# A nanobody against Fumarase D, edit by edit

The target is Fumarase D from Erwiniaceae, or possibly one domain of it: MSTETDLPVSNEEEVCTIIGKAVVDLSVTGQPVNKATLAHKLLAMADQDNDEERILLYWIARKAINQPHRFAVATF

The starting nanobody is: QLQLVESGGGLVQAGGSMRLSCAASRNIYRDEIGWHRQAPGKQRELVAKILASYPFYADSVKGRFTISRDNTKNTVYLQMNSLKVEDTAVYYCAAISFADFGEYWGQGTQVTVSS

The two are predicted to dock like this:
């Protein structure tokens, strides 16, 4: 079984979940939602996540926010 | 701020090996770190980069160069084997910081491959 060939679908859903959680956390705390605040929130979430395998997901999330055209072509 | 300092460059005969080191001023666990090179009269080009445990290599160095990271020493290495004269260049360590997506560059180290 190859988990590497399944990563794009699983990564996309988890990346969207990570971004969605960041947006919700900012909104609940009354902070603005923009590239800078999202980047800061993603860093805080990554710092609290002890799972090394998820580092790539936080990078993909950050790239999606900063370079959305590249994310739309599904290149990670 | 992130500071990067390269070391390990010098003169080596073709077919030889050399290891470059890039020491970072802080933990680089979450950052994308890589090596670029610029030969005289040419544009700077990506050689290799690493994000977490995922390396990427330029076609011209695949199978000869290996990038690795030691997070306990905040250091990234480039092991260069089977060196060719065309590998002669100034090699730069570069990072994209997860925290601010800023680009950070070292001052470079000269690698000279003699025939």
């Amino acid at each position: 079984m190859s988990t590497e060939t399944d990563l794009p679908v699983s990564n996309e859903e988890e990346v969207c979940t990570i971004i969605g959680k960041a947006v919700v956390d900012l909104s609940v705390t009354g902070q603005p939602v923009n590239k800078a605040t999202l980047a800061h929130k993603l860093l805080a979430m990554a710092d609290q996540d002890n799972d090394e395998e998820r580092i790539l997901l936080y990078w993909i999330a950050r790239k999606a926010i900063n370079q959305p055209h590249r994310f739309a072509v599904a290149t990670f | 701020q992130l500071q990067l300092v390269e070391s390990g460059g010098g003169l080596v005969q073709a077919g030889g090996s050399m290891r470059l080191s890039c020491a970072a001023s802080r933990n680089i666990y979450r950052d994308e770190i890589g090596w670029h090179r610029q030969a005289p009269g040419k544009q700077r080009e990506l050689v290799a980069k690493i994000l977490a445990s995922y390396p990427f290599y330029a076609d011209s160095v695949k199978g000869r160069f290996t990038i690795s990271r030691d997070n306990t020493k905040n250091t990234v290495y480039l092991q260069m084997n089977s060196l060719k004269v065309e590998d002669t260049a100034v090699y730069y360590c570069a990072a994209i910081s997860f925290a601010d997506f800023g680009e950070y560059w070292g001052q470079g180290t000269q690698v000279t491959v003699s025939s």

The site is mostly helical. Target Trp59, Leu43, Ile55 and Leu56 offer hydrophobic surface, bordered by acidic Asp47, Glu52 and Glu53 and basic Arg62 and Lys63. Numbering is sequential along each chain, with no antibody scheme, and residues belong to the binder unless marked as the target's.

All structures and binding outcomes here are predicted, not measured. Each round edits the parent, the best design so far, which is replaced only when a variant improves on it.

## The binding loops around target Trp59 and Glu52

Does Ile96Thr reduce the binder's predicted affinity? No, it stays about the same, and the parent keeps isoleucine. Both side chains rest against target Trp59 from CDR3, suggesting that a smaller, more polar branched residue can do the same job.

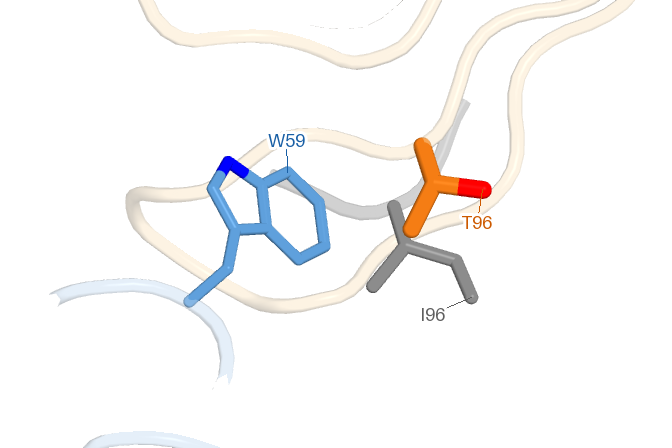
Ile96Thr beside target Trp59, with the old side chain in gray, the new one in orange and the target in blue. In every panel, a dashed line is a polar contact in that particular model; the text counts only contacts that most of the models share.

Is Tyr29Arg/Ala52Gly predicted to strengthen or weaken binding? To strengthen it, so both edits carry forward. In CDR1, Tyr29 lies against target Glu52 and Ile55, whereas arginine forms a salt bridge with that glutamate and hydrogen bonds to the backbone of target Ala46 and Asp49. In CDR2, glycine only grazes target Ile55, where alanine packed.

Elsewhere, Asn71 gains a hydrogen bond to target Glu52, Leu51 reaches target Leu56, and Arg30 shifts from target Ala46 to target Leu43. A positive charge plausibly suits this acidic edge, though neither edit is tested alone.

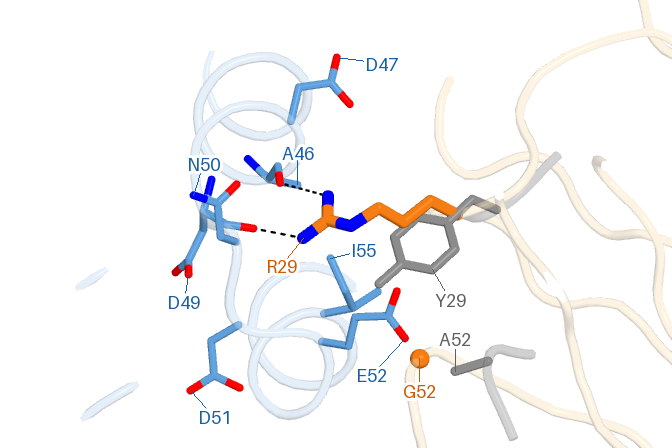
Tyr29Arg/Ala52Gly near target Ala46, Asp49, Glu52 and Ile55.

A quick check on Arg30Glu/Asp31Pro: gain, loss or wash? A large predicted loss. The variant has no reliable bound arrangement. In the parent, Arg30 pairs with target Asp47, while Asp31 only brushes target Trp59. Glutamate may repel that target aspartate, and proline may distort CDR1.

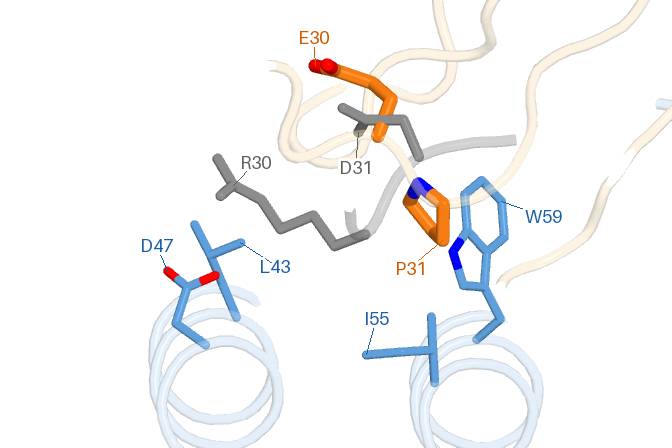
Arg30Glu/Asp31Pro laid onto the parent's pose, with target Leu43, Asp47, Ile55 and Trp59.

Would Arg29Val/Glu32Gln/Phe56Ile/Phe98Arg disrupt binding? Yes, predicted binding suffers severely. The binder cannot be placed with confidence. Valine cannot reproduce the Arg29 salt bridge, and arginine brings charge to where Phe98 nestles among target Leu42, Leu43, Tyr58, Trp59 and Arg62. Both are plausible causes, but Glu32 also touches target Trp59. Phe56 has no steady contact in the parent.

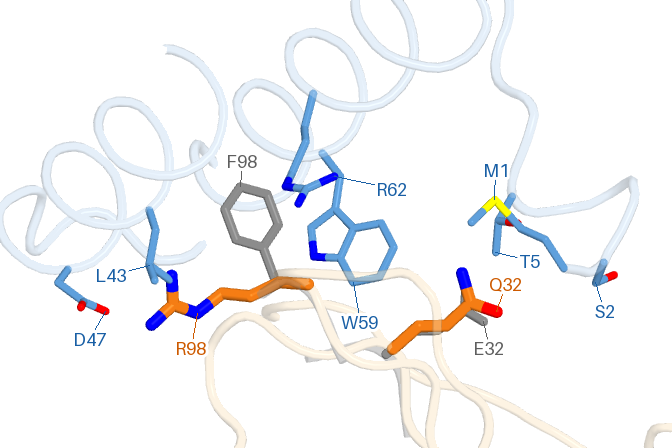
Phe98Arg and Glu32Gln laid onto the parent's pose, near target Leu43, Asp47, Trp59 and Arg62.

Does Arg29Leu/Tyr57Thr reduce predicted affinity? Yes, it does. No dependable complex emerges. Tyr57 has no lasting contact with the target, so suspicion falls on the leucine, whose side chain offers neither the charge nor the hydrogen bonds of Arg29.

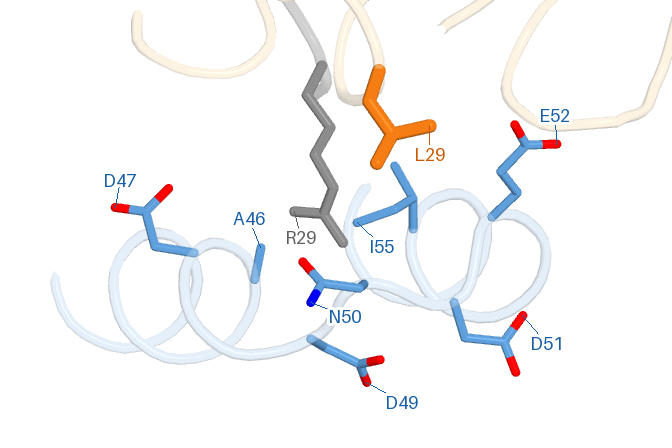
Arg29Leu near target Ala46, Asp49 and Glu52.

## From target Glu53 across to Arg62

Is Ser53Ile expected to strengthen or weaken binding? To strengthen it, and the variant becomes the parent. Serine scarcely reaches target Glu52 and Glu53, while isoleucine packs against both, probably along their carbon stems. This apparently outweighs losing the Leu51 contact with target Leu56 and the Asn71 hydrogen bond.

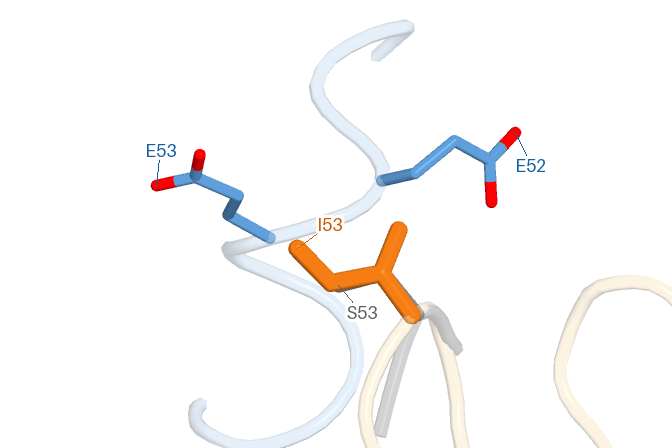
Ser53Ile beside target Glu52 and Glu53.

Is Tyr54Lys/Phe101Ser a gain, a loss or a wash? A predicted loss. Lysine only skims target Leu56, where tyrosine packed. Serine trades the contacts of Phe101 with target Trp59, Arg62 and Lys63 for a hydrogen bond to that arginine. Ala99 also loses its backbone bond to target Arg62, and Phe98 leaves target Leu42. Removing either ring could be responsible.

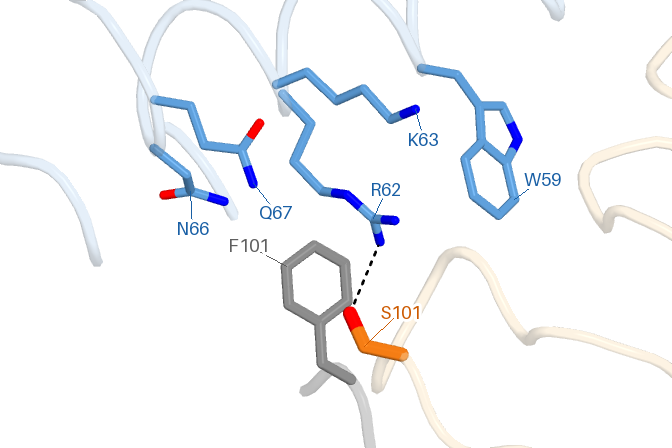
Phe101Ser with target Trp59, Arg62, Lys63 and Asn66.

Would Arg30Tyr/Ala99Glu disrupt binding? No, it enhances predicted binding, and both edits are kept. Tyrosine replaces the salt bridge to target Asp47 with a hydrogen bond and adds packing against target Ala46. Glu99 retains the backbone bond to target Arg62 and reaches target Leu43. Broader packing may explain the gain, with the credit unresolved between the two edits.

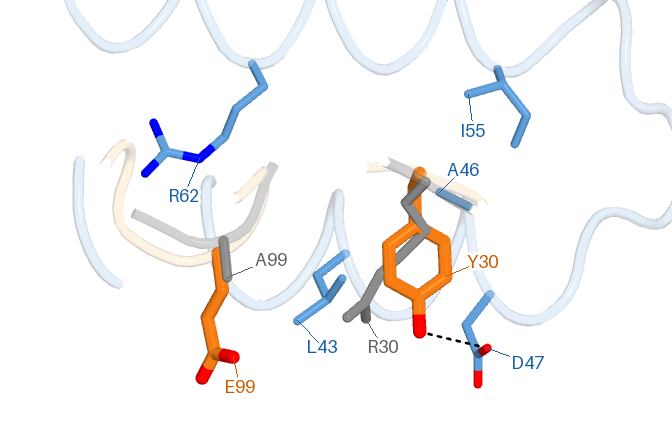
Arg30Tyr/Ala99Glu near target Leu43, Ala46, Asp47 and Arg62.

## CDR2 and target Leu56

Does Leu51Tyr reduce modelled affinity? Yes, it lowers it. Tyrosine meets target Leu56 and Trp59 just as leucine does, and Tyr30 and Tyr54 even gain contacts. However, Arg29 loses its hydrogen bonds to the target backbone and its packing against target Glu52, suggesting that the larger ring shifts how the binder sits.

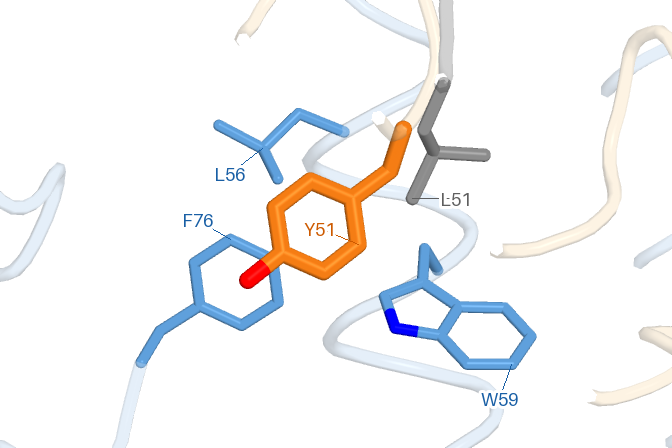
Leu51Tyr with target Leu56, Trp59 and Phe76.

Is Tyr54Val predicted to strengthen or weaken binding? To weaken it. Valine hardly reaches target Leu56, on which tyrosine rested, and neighboring Ile53 slips off target Glu52. In this version of CDR2, the shorter side chain seems unable to span the gap.

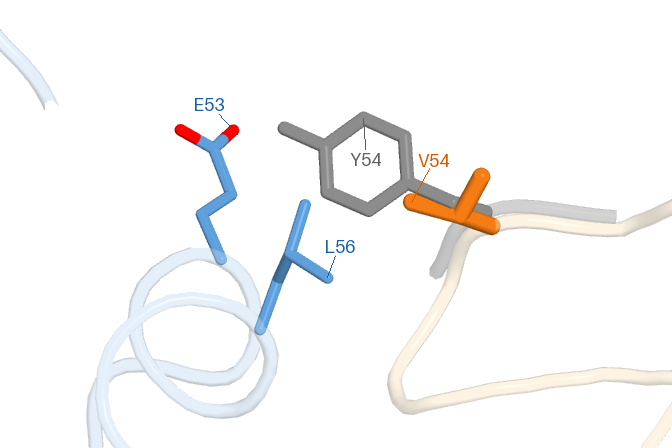
Tyr54Val beside target Glu53 and Leu56.

What about Leu51Trp/Gly52Arg/Ile53Tyr/Phe98Val: gain, loss or wash? A large computed loss. There is no trustworthy pose to inspect. The CDR2 edits add bulk facing target Glu52, Glu53, Ile55 and Leu56, while valine removes the extensively packed Phe98 ring. Crowding, an unfilled hollow or both could be at work.

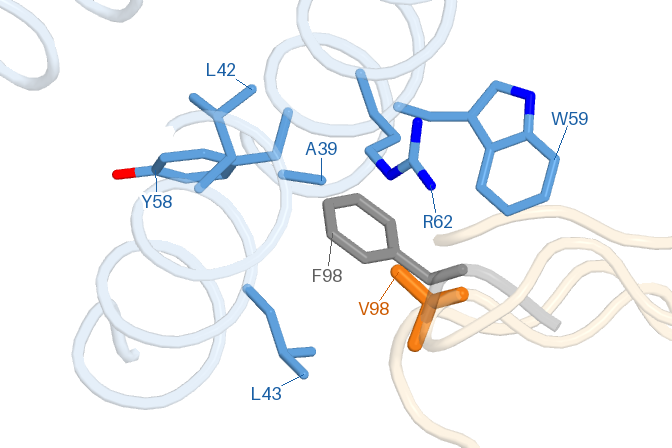
Phe98Val laid onto the parent's pose, among target Leu42, Leu43, Tyr58, Trp59 and Arg62.

Would Leu51Trp alone disrupt binding? Yes, predicted binding falls sharply. Leucine fits against target Leu56 and Trp59, but with tryptophan the binder finds no convincing placement. Together with the tyrosine result, this points to limited room. It also means the previous round cannot establish the cost of Phe98Val.

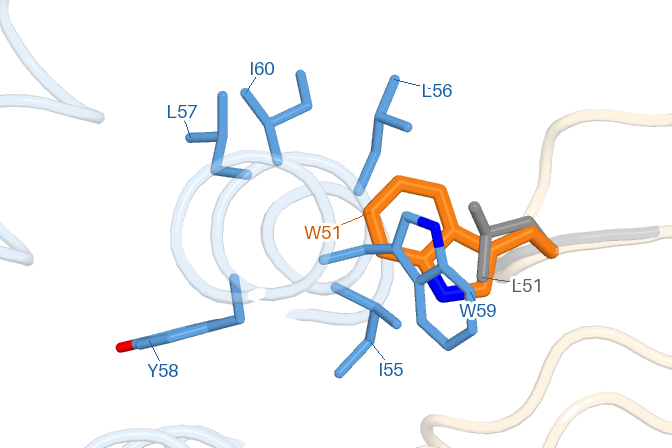
Leu51Trp laid onto the parent's pose, near target Ile55, Leu56 and Trp59.

## CDR3 along target Trp59 and Arg62

Does Ile96Tyr/Asp100Gln reduce predicted affinity? Yes, greatly. Position 96 still meets target Trp59, and position 100 still only grazes target Arg62, but Phe101 loses contact with the tryptophan. Since threonine is tolerated at 96, tyrosine's bulk may be displacing Phe101, although the lost charge at 100 could also matter.

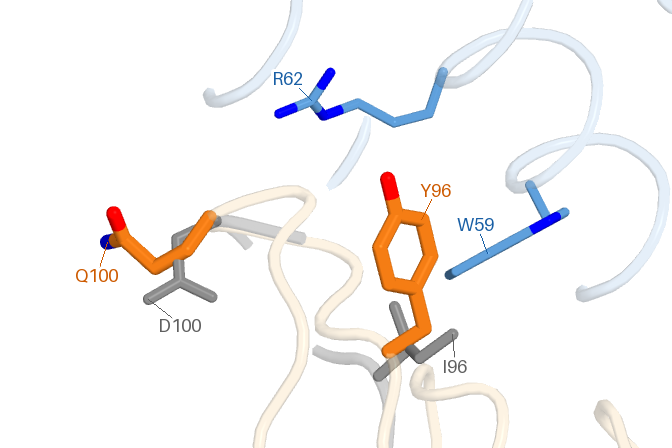
Ile96Tyr/Asp100Gln beside target Trp59 and Arg62.

Is Asp31Leu/Phe101Asp expected to strengthen or weaken binding? To weaken it, by a wide margin. Position 31 stays at the fringe of target Trp59. Asp101 forms salt bridges with target Arg62 and Lys63 but gives up the ring's packing against them and against target Trp59 and Asn66. Charge pairing seems a poor substitute for that cover, though Asp31Leu may share the blame.

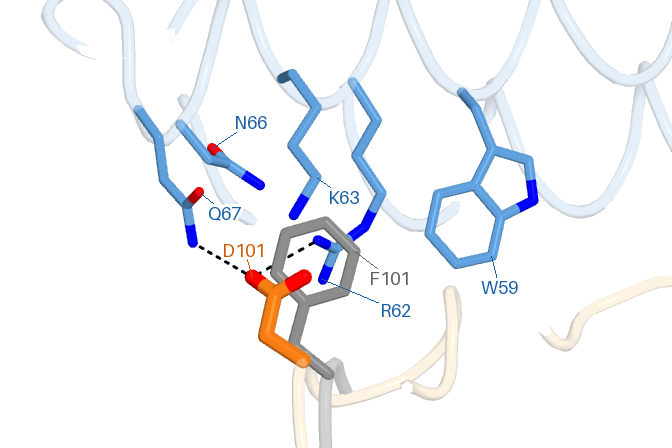
Phe101Asp with target Trp59, Arg62, Lys63 and Asn66.

## CDR1 and CDR2 at the acidic edge

A quick check on Arg29Asn/Asp100Trp: gain, loss or wash? A large predicted loss. The bound geometry becomes uncertain. Asparagine is shorter than arginine and cannot form its salt bridge with target Glu52, while tryptophan adds bulk where Asp100 lightly touched target Arg62. Their effects cannot be separated.

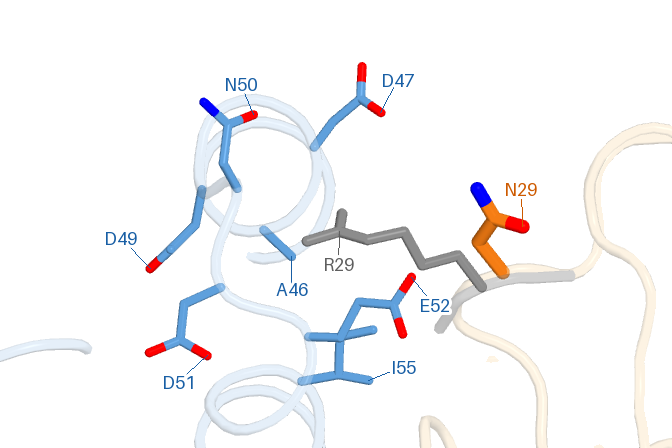
Arg29Asn near target Ala46, Asp49 and Glu52.

Would Tyr30Thr disrupt binding? No, predicted binding improves, and threonine carries forward. It keeps the packing against target Leu43 and Ala46, lets go of target Asp47, and restores a backbone hydrogen bond to target Trp59 that Arg30 once made. A compact side chain may let the loop settle more favorably.

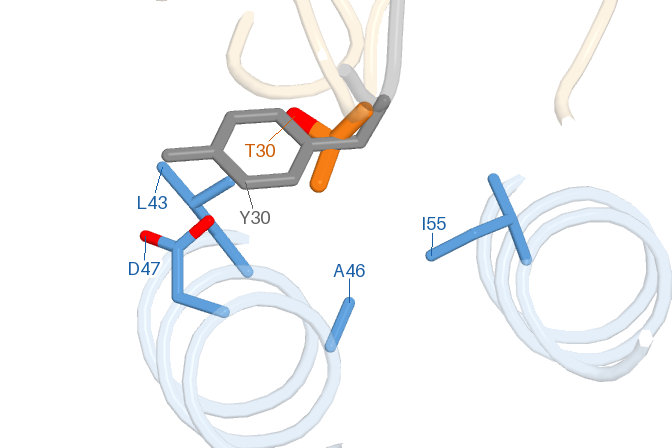
Tyr30Thr with target Leu43, Ala46, Asp47 and Ile55.

Does Leu51Val/Ile53Ser/Tyr54Thr/Glu99Ala reduce predicted affinity? No, it raises it, and all four edits are kept. Val51 preserves leucine's contacts with target Ile55, Leu56 and Trp59. Ser53 leaves target Glu53 but stays against target Glu52, adding a backbone-to-backbone hydrogen bond. Thr54 still rests on target Leu56, now joined by Phe56. Ala99 sheds glutamate's contacts with target His40 and Leu43 while keeping the backbone bond to target Arg62.

Shrinking several CDR2 side chains together may draw the loop closer. That would explain why small residues work here although larger ones fared better at 53 and 54 earlier, but no single edit can claim the gain.

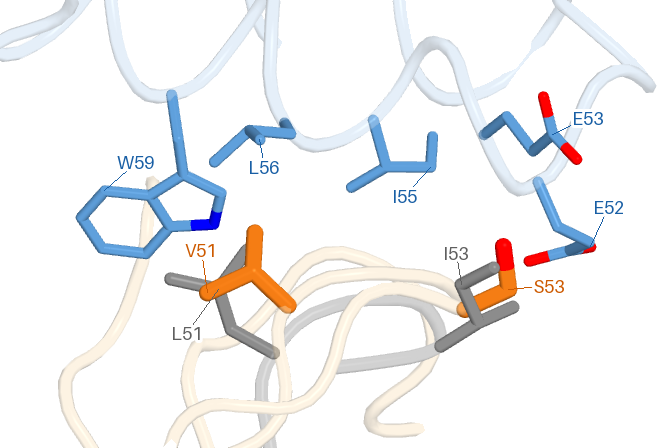
Leu51Val and Ile53Ser near target Glu52, Glu53, Ile55, Leu56 and Trp59.

## The whole interface

This last variant is the best overall, with a confidently modelled interface and far better predicted binding than the start: QLQLVESGGGLVQAGGSMRLSCAASRNIRTDEIGWHRQAPGKQRELVAKIVGSTPFYADSVKGRFTISRDNTKNTVYLQMNSLKVEDTAVYYCAAISFADFGEYWGQGTQVTVSS

Its net edits are Tyr29Arg/Arg30Thr/Leu51Val/Ala52Gly/Tyr54Thr.

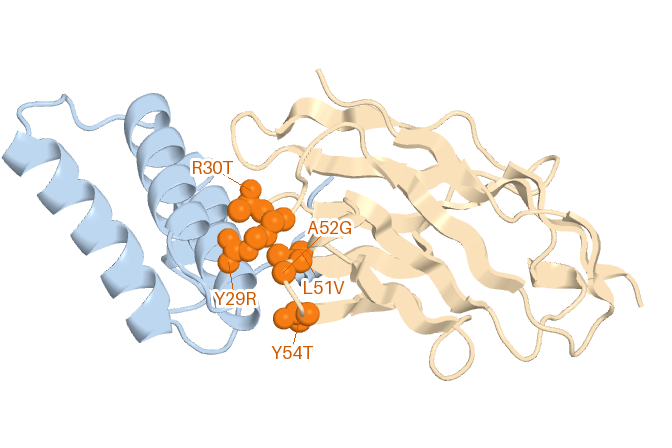
The final complex, with the target in pale blue, the binder in pale orange and side chains that differ from the start as orange spheres.

The predictions favor a binder that surrounds target Trp59 with hydrophobic side chains: phenylalanines at 98 and 101, a modest branched residue at 96 (threonine also serves), and leucine or valine at 51. At the acidic edge they favor Arg29, whose length and charge engage target Glu52 and the nearby backbone. The case for 29, 98 and 101 rests on contacts and combined edits.

They also favor threonine at 30, backbone hydrogen bonds from 30, 53 and 99, and a CDR2 made compact as a group. They argue against large rings at 51 and probably 96, swapping Tyr54 for valine on its own, and trading the CDR3 phenylalanines for polar or charged residues, even where a salt bridge is on offer.